Mutating a minibinder against a Nif11 domain-containing protein

The target is a Nif11 domain-containing protein from Enhygromyxa salina.

Target sequence: MGRLDATILADALEYLDHNESGLALEVLAEKLCDEGVTVASAECDRFEEIAVGMGLPKERFQFLRKQVAEGGSG

Starting minibinder: PSMRTRSMLRLIRSLLMSGDSKGAVEELDKLIDELIASDDPNAQIIAQRAEIILGLVEGNPESAAARFARRAAKRAANQ

A model of the two together, with the target as the first chain:
């Protein structure tokens, strides 16, 4: 089992199948924070990079950086 | 997305729902490599998002970061 519930990850994959943009990544980021899941700084960079490509402000995912382990461990 | 991409996504969803996260990682990794090799710009978009999901299925943020770095290096080498 990964860092999020399998149904949440399966739903994100469903969005890819339907070419639905944006919402899948926002839902994933929100769930990562809700569940207190540790992420890598590189993952936050990736979310922001994809957000910009979709025309969203990268600040939309800035809250996710709180989930990066302090001091770089994690 | 292509019919093959849709079939692979459905297989990966099924693997996740059955608890086979290792199988899901393996198949999603294959799908991403195929999408990156495709001429289709939409395939590149799907690949980027699938990489995020792959890292979350693995359950280890350090492994996810390593995968992003490996793929970035591959893209740079292929310029």
């Amino acid at each position: 089992m990964g860092r999020l519930d399998a149904t949440i990850l399966a739903d994100a994959l469903e969005y890819l199948d339907h070419n639905e943009s944006g919402l899948a990544l926002e839902v994933l980021a929100e769930k990562l924070c809700d569940e207190g899941v540790t992420v890598a700084s590189a993952e936050c960079d990736r979310f922001e990079e994809i957000a910009v490509g979709m025309g969203l402000p990268k600040e939309r995912f800035q809250f996710l950086r709180k989930q990066v382990a302090e001091g770089g461990s994690g | 997305p292509s019919m093959r991409t849709r079939s692979m996504l459905r297989l990966i969803r099924s693997l996740l729902m059955s608890g086979d996260s290792k199988g899901a990682v393996e198949e999603l990794d294959k799908l991403i490599d195929e999408l990156i090799a495709s001429d289709d710009p939409n395939a590149q978009i799907i690949a980027q998002r699938a990489e995020i999901i792959l890292g979350l299925v693995e359950g280890n943020p350090e492994s996810a970061a390593a995968r992003f770095a490996r793929r970035a290096a591959k893209r740079a080498a292929n310029q």

All structures and changes in binding described here are predicted, not measured.

1. Together, A50L, L56I and A65E yield a binder predicted to grip the target more firmly than the starting design. In the binder's third helix, L50 packs against target L16, which alanine only grazed. I56 keeps a backbone hydrogen bond to target R3 and contact with target L28 and L32, while trading target L9 for E43 and F47. E65, in the fourth helix, hardly reaches the target. Better hydrophobic packing is a plausible cause, though no single mutation can be credited. This variant becomes the parent, the design on which further mutations are made.

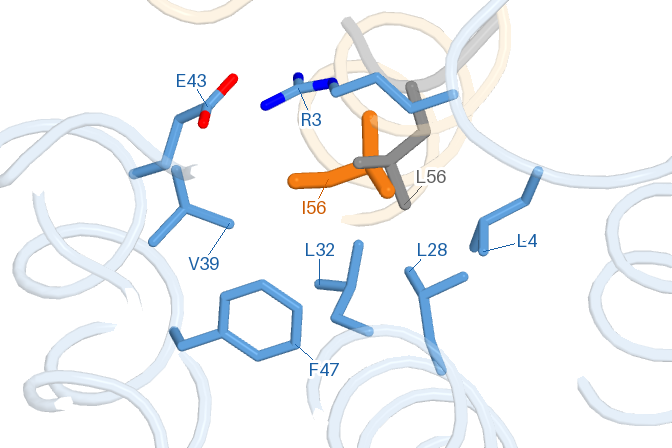
L56I, with the old side chain in gray, the new one in orange, and target residues including R3, L28, L32 and F47 in blue. The close-ups each come from a single predicted structure, whose polar contacts are dashed; the text follows the consensus of the predictions, so the two can differ.

2. The predicted effect of P1Q, R10I and F68Y on binding is strongly detrimental. In the first helix, R10 forms a salt bridge with target D17, whereas isoleucine makes no lasting contact. In the fourth, F68 lies against target A42, E43 and R46; tyrosine hydrogen-bonds to R46 but leaves the other two. The N-terminal residue contributes little in either form. Either lost interaction could matter, and the parent is kept.

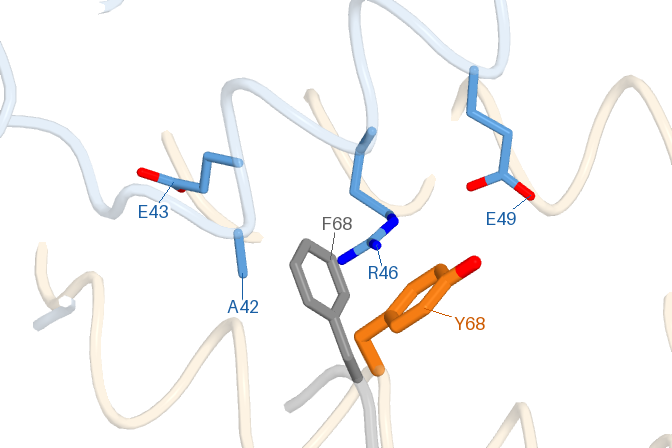
F68Y beside target A42, E43, R46 and E49.

3. Once I12T is introduced, the design is predicted to become a weaker binder. Both side chains touch target L13 from the first helix, but threonine is smaller and carries a hydroxyl group. It probably makes a poorer partner for leucine, even though the contact survives. The parent stands.

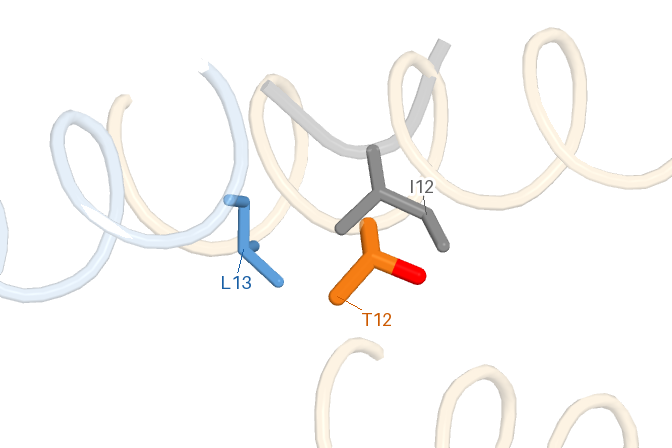
I12T beside target L13.

4. With R13I, N60Y and P61N in the sequence, predicted affinity is much lower, and the binder cannot be placed with confidence. In the parent, R13 of the first helix lies along target A10, L13 and E14 and forms a salt bridge with E14. P61, at the start of the fourth helix, rests on target R3, T38, V39 and A40, while loop residue N60 only brushes the target. The variant removes both a charge and a rigid ring, so the cause is unresolved. It is set aside.

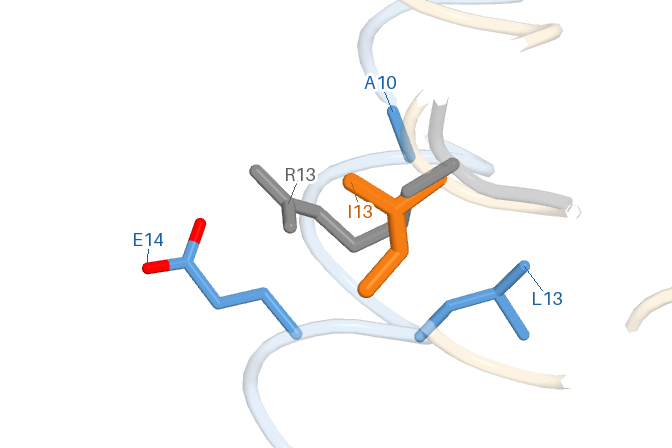
R13I near target A10, L13 and E14, with the variant laid onto the parent's pose.

5. N60G yields a binder expected to grip the target far less firmly than the parent. Asparagine only skims target R3 and E43, and glycine still skims R3, so direct contacts explain little. Nearby, however, binder I56 loses its hydrogen bond to target R3 and its packing on target L28. Glycine may loosen the loop between the third and fourth helices. N60 is retained.

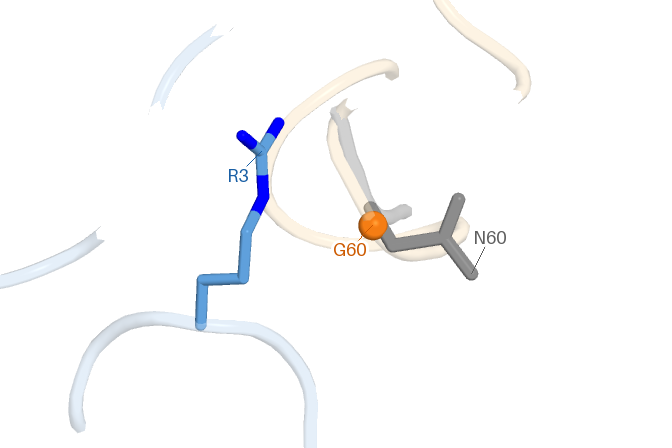
N60G beside target R3.

6. The computed effect of I56T and G59W is highly unfavorable. I56 sits among target L28, L32 and F47, a nonpolar group that the smaller, more polar threonine scarcely reaches. In the adjoining loop, tryptophan packs against target G2 and R3, but the backbone hydrogen bond that G59 made to R3 is gone. The new surface contact apparently cannot offset these losses, and neither mutation is kept.

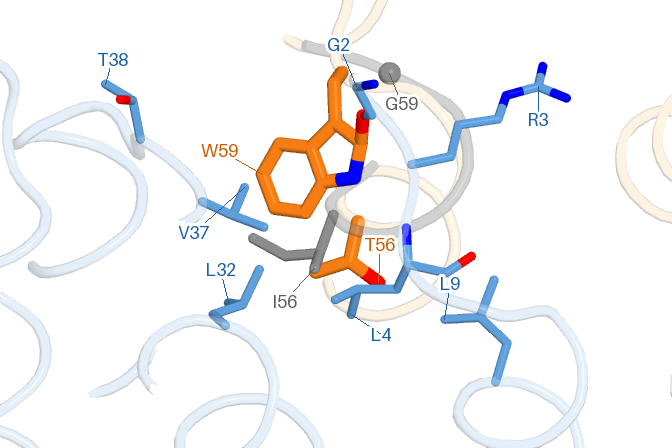
I56T and G59W with target residues including G2, R3, L4, L9 and L32.

7. Once I56R and F68Q are introduced, the design becomes a much weaker binder in the prediction, with no reliable pose. Arginine would bring a charge among the target's leucines, and glutamine would remove the ring that covers target A42, E43 and R46. Either could be costly, but the new contacts are unknown. The parent is unchanged.

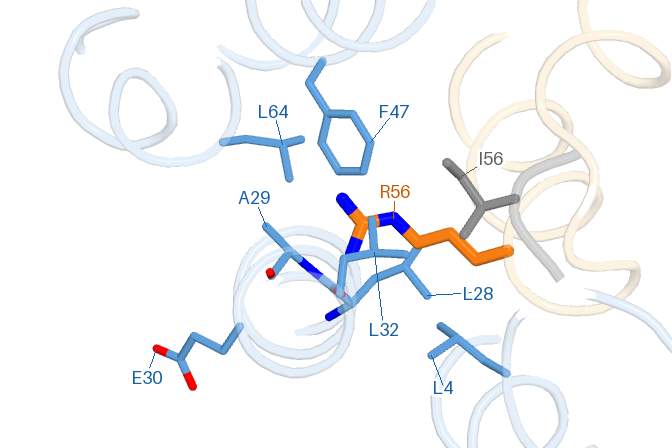
I56R near target L4, L28, L32 and F47, with the variant laid onto the parent's pose.

8. With P1Y, P61Q and F68N in place, affinity is expected to be far lower, and the binding position is again uncertain. P1 is marginal in the parent, but P61 and F68 are two main points at which the fourth helix rests on the target. Replacing both rings with polar amides may unseat that helix, although the mutations cannot be judged separately. The variant is dropped.

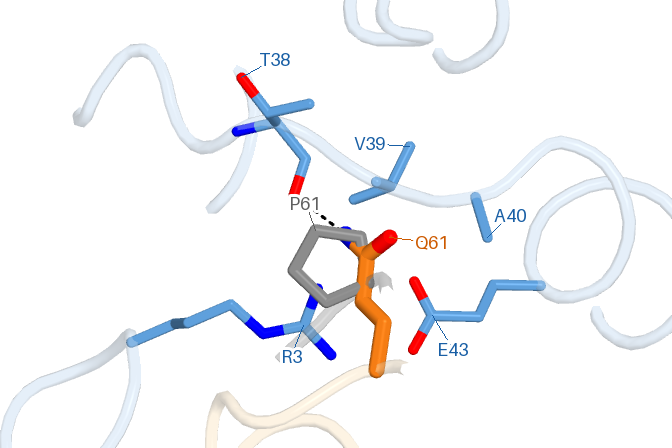
P61Q with target R3, T38, V39, A40 and E43.

9. F68Y alone yields a binder predicted to hold the target much less firmly. As in variant 2, tyrosine stays against target R46 but leaves A42 and E43, and binder E51 loses its salt bridge to R46. The only chemical difference is a hydroxyl group, which suggests that the site poorly accommodates extra length or polarity at the ring's tip. This mutation could by itself account for the outcome of variant 2. F68 stays.

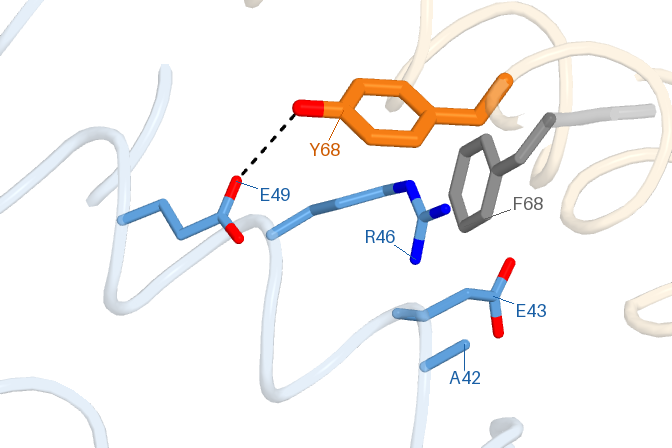
F68Y with target A42, E43, R46 and E49.

10. The modelled effect of R13I alone is severely detrimental, and no trustworthy pose emerges. Arginine offers a long aliphatic stem to target A10 and L13 and a positive tip to target E14. Short, branched isoleucine has neither the reach nor the charge, which probably explains the loss. Variant 4 therefore need not owe its outcome to its other two mutations. R13 stays.

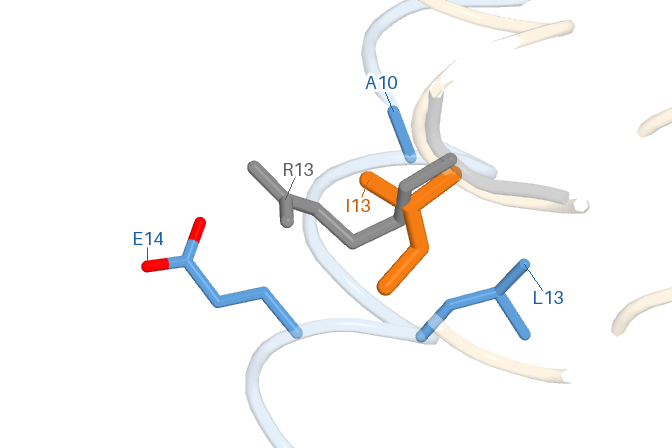
R13I beside target A10, L13 and E14, with the variant superimposed on the parent's pose.

11. Once P1L and Q48N are introduced, the design is predicted to become a far weaker binder. At the N-terminus, leucine packs against target D17, where proline only grazed target L16 and N19. In the third helix, N48 packs against target I50, which glutamine hardly touched. These apparent gains do not explain the result, although asparagine's low helix propensity may contribute. The parent is kept.

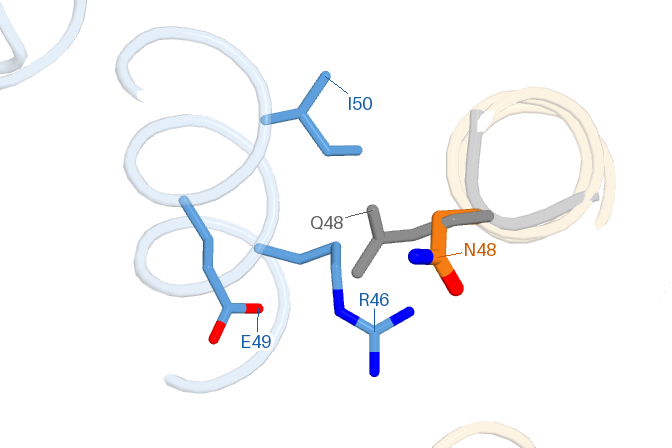
Q48N with target R46, E49 and I50.

12. With E51S and A64K in the sequence, computed affinity is much lower. E51, in the third helix, pairs with target R46, and A64, in the fourth, fits against target E43. Neither replacement keeps a steady contact, and binder I52 also comes away from target E43, R46 and F47. Lysine might seem a good partner for E43, but it may be too large for the space alanine occupies. Both mutations are discarded.

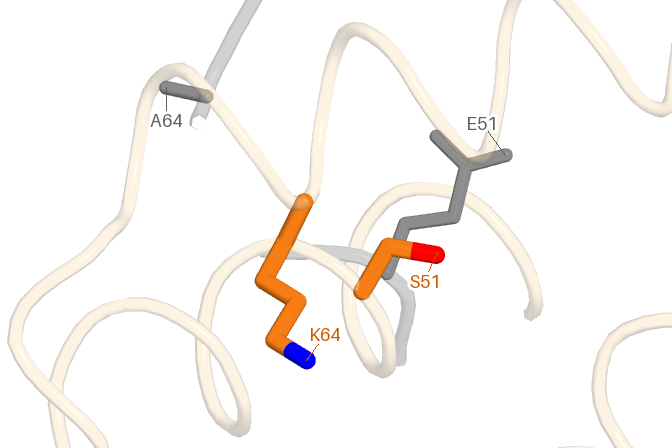
A64K and E51S, with the parent laid onto the new pose and no target residue close enough to be drawn.

13. R10N, R13K and F68R yield a binder predicted to grip far less firmly than the parent. K13 preserves the salt bridge to target E14 and the packing on target A10 and L13. N10, however, loses target D17, and R68 sets a positive charge beside target R46 while leaving A42 and E43. The lost ion pair and the repulsion are likelier causes than the conservative lysine, but none is tested alone. The parent remains.

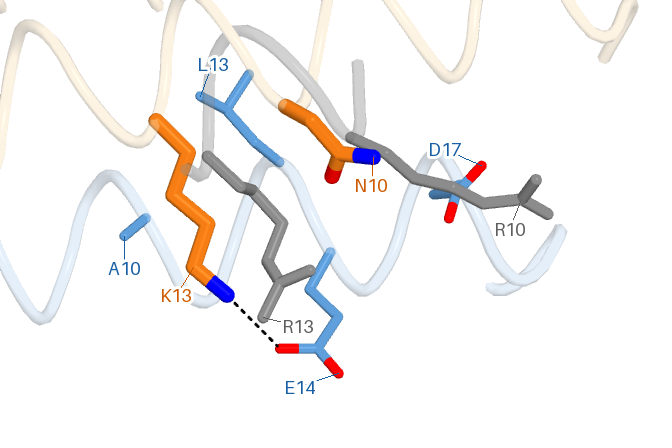
R13K and R10N with target A10, L13, E14 and D17.

14. The predicted effect of F68N on binding is strongly unfavorable. The short amide makes no stable contact where phenylalanine spanned target A42, E43 and R46. Taken with the tyrosine result, this suggests that the site favors a large, wholly nonpolar ring, and it fits the poor showing of the variants carrying glutamine or arginine here. F68 is again retained.

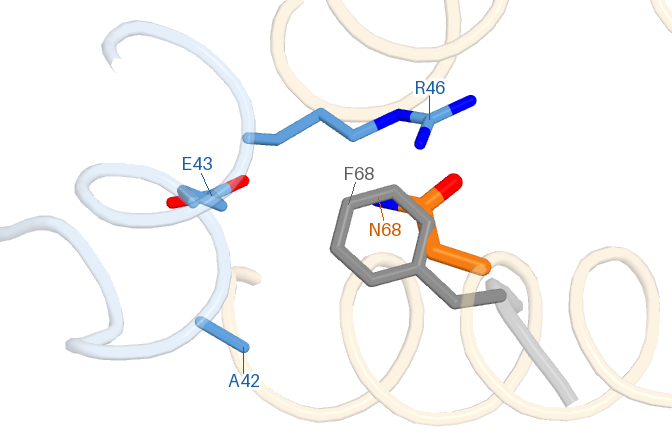
F68N with target A42, E43 and R46.

15. Once R49I is introduced, the design is predicted to become a tighter binder. From the third helix, arginine touches target L16, S21 and M54 and hydrogen-bonds to S21. Isoleucine gives up that bond and M54, keeps L16 and S21, and adds target L25 and I50. A compact hydrophobic side chain probably suits this mostly nonpolar patch better than a charged one. The gain comes even though binder E51 loses its salt bridge to target R46. This variant becomes the parent.

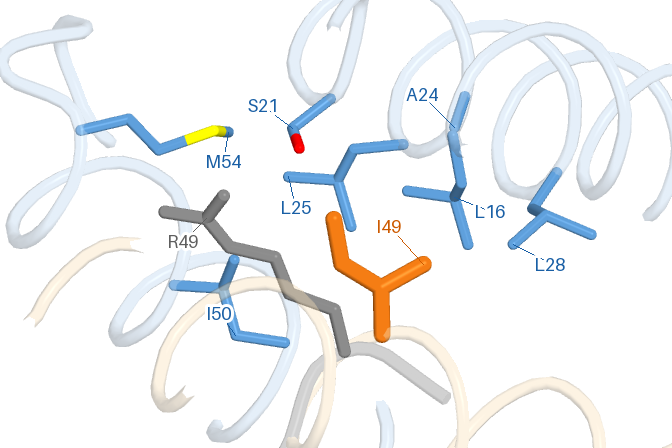
R49I among target residues including L16, S21, L25, I50 and M54.

16. With V25A and I45M in the sequence, affinity is expected to be higher than the parent's. Position 25, in the second helix, has no steady target contact before or after. At position 45, in the third helix, methionine packs against target M54 as isoleucine did, and the salt bridge from binder E51 to target R46 returns. Flexible methionine may fit more easily, but the contacts do not clearly explain the gain or assign it to one mutation. Both are carried forward.

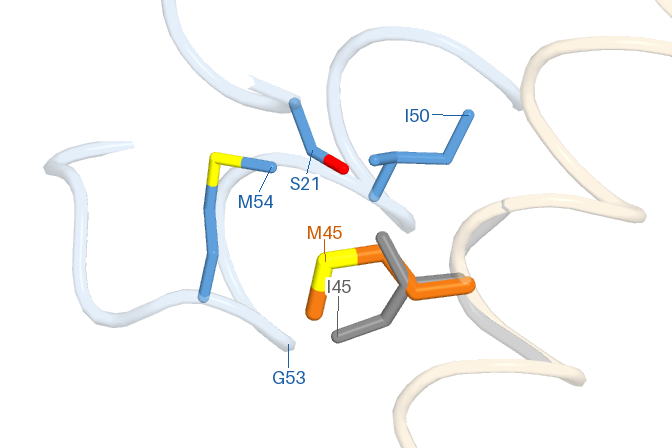
I45M with target S21, I50, G53 and M54.

The best design is variant 16, which carries V25A, I45M, R49I, A50L, L56I and A65E. It is predicted to bind far better than the starting design, and its interface is modelled with confidence.

Final sequence: PSMRTRSMLRLIRSLLMSGDSKGAAEELDKLIDELIASDDPNAQMIAQILEIILGIVEGNPESAEARFARRAAKRAANQ

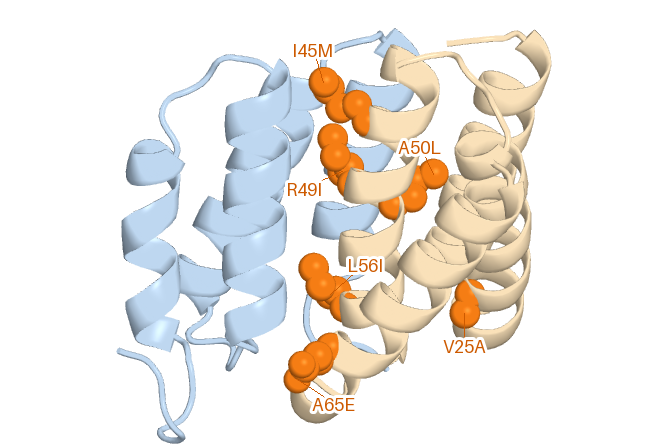
The final complex, with the target in pale blue, the binder in pale orange, and side chains that differ from the start as orange spheres.

The predictions favor a binder that covers the target's nonpolar patches with well-fitted hydrophobic side chains. Binder I12 meets target L13, I49 and L50 meet target L16, M45 meets target M54, and I56 lies by target L32 while its backbone bonds to target R3. In the fourth helix, the favored residues are phenylalanine at 68, against target A42, E43 and R46, and, on evidence from combined mutations only, proline at 61 and small alanine at 64.

Charged residues are favored where the target offers an opposite charge, as with binder R10 at target D17 and binder E51 at target R46, though neither was changed alone and the latter pairing is not always present. Position 13 appears to need a long side chain such as arginine, which still lies along target A10 and L13 in the final model, although its salt bridge to E14 is no longer seen.

The predictions argue against polar replacements at binder positions 12, 56 and 68, even one as mild as tyrosine for phenylalanine, and against glycine at 60. They also show that isoleucine is no general remedy: it is favored at 49, among mostly nonpolar target residues, and strongly disfavored at 13, beside an acidic one.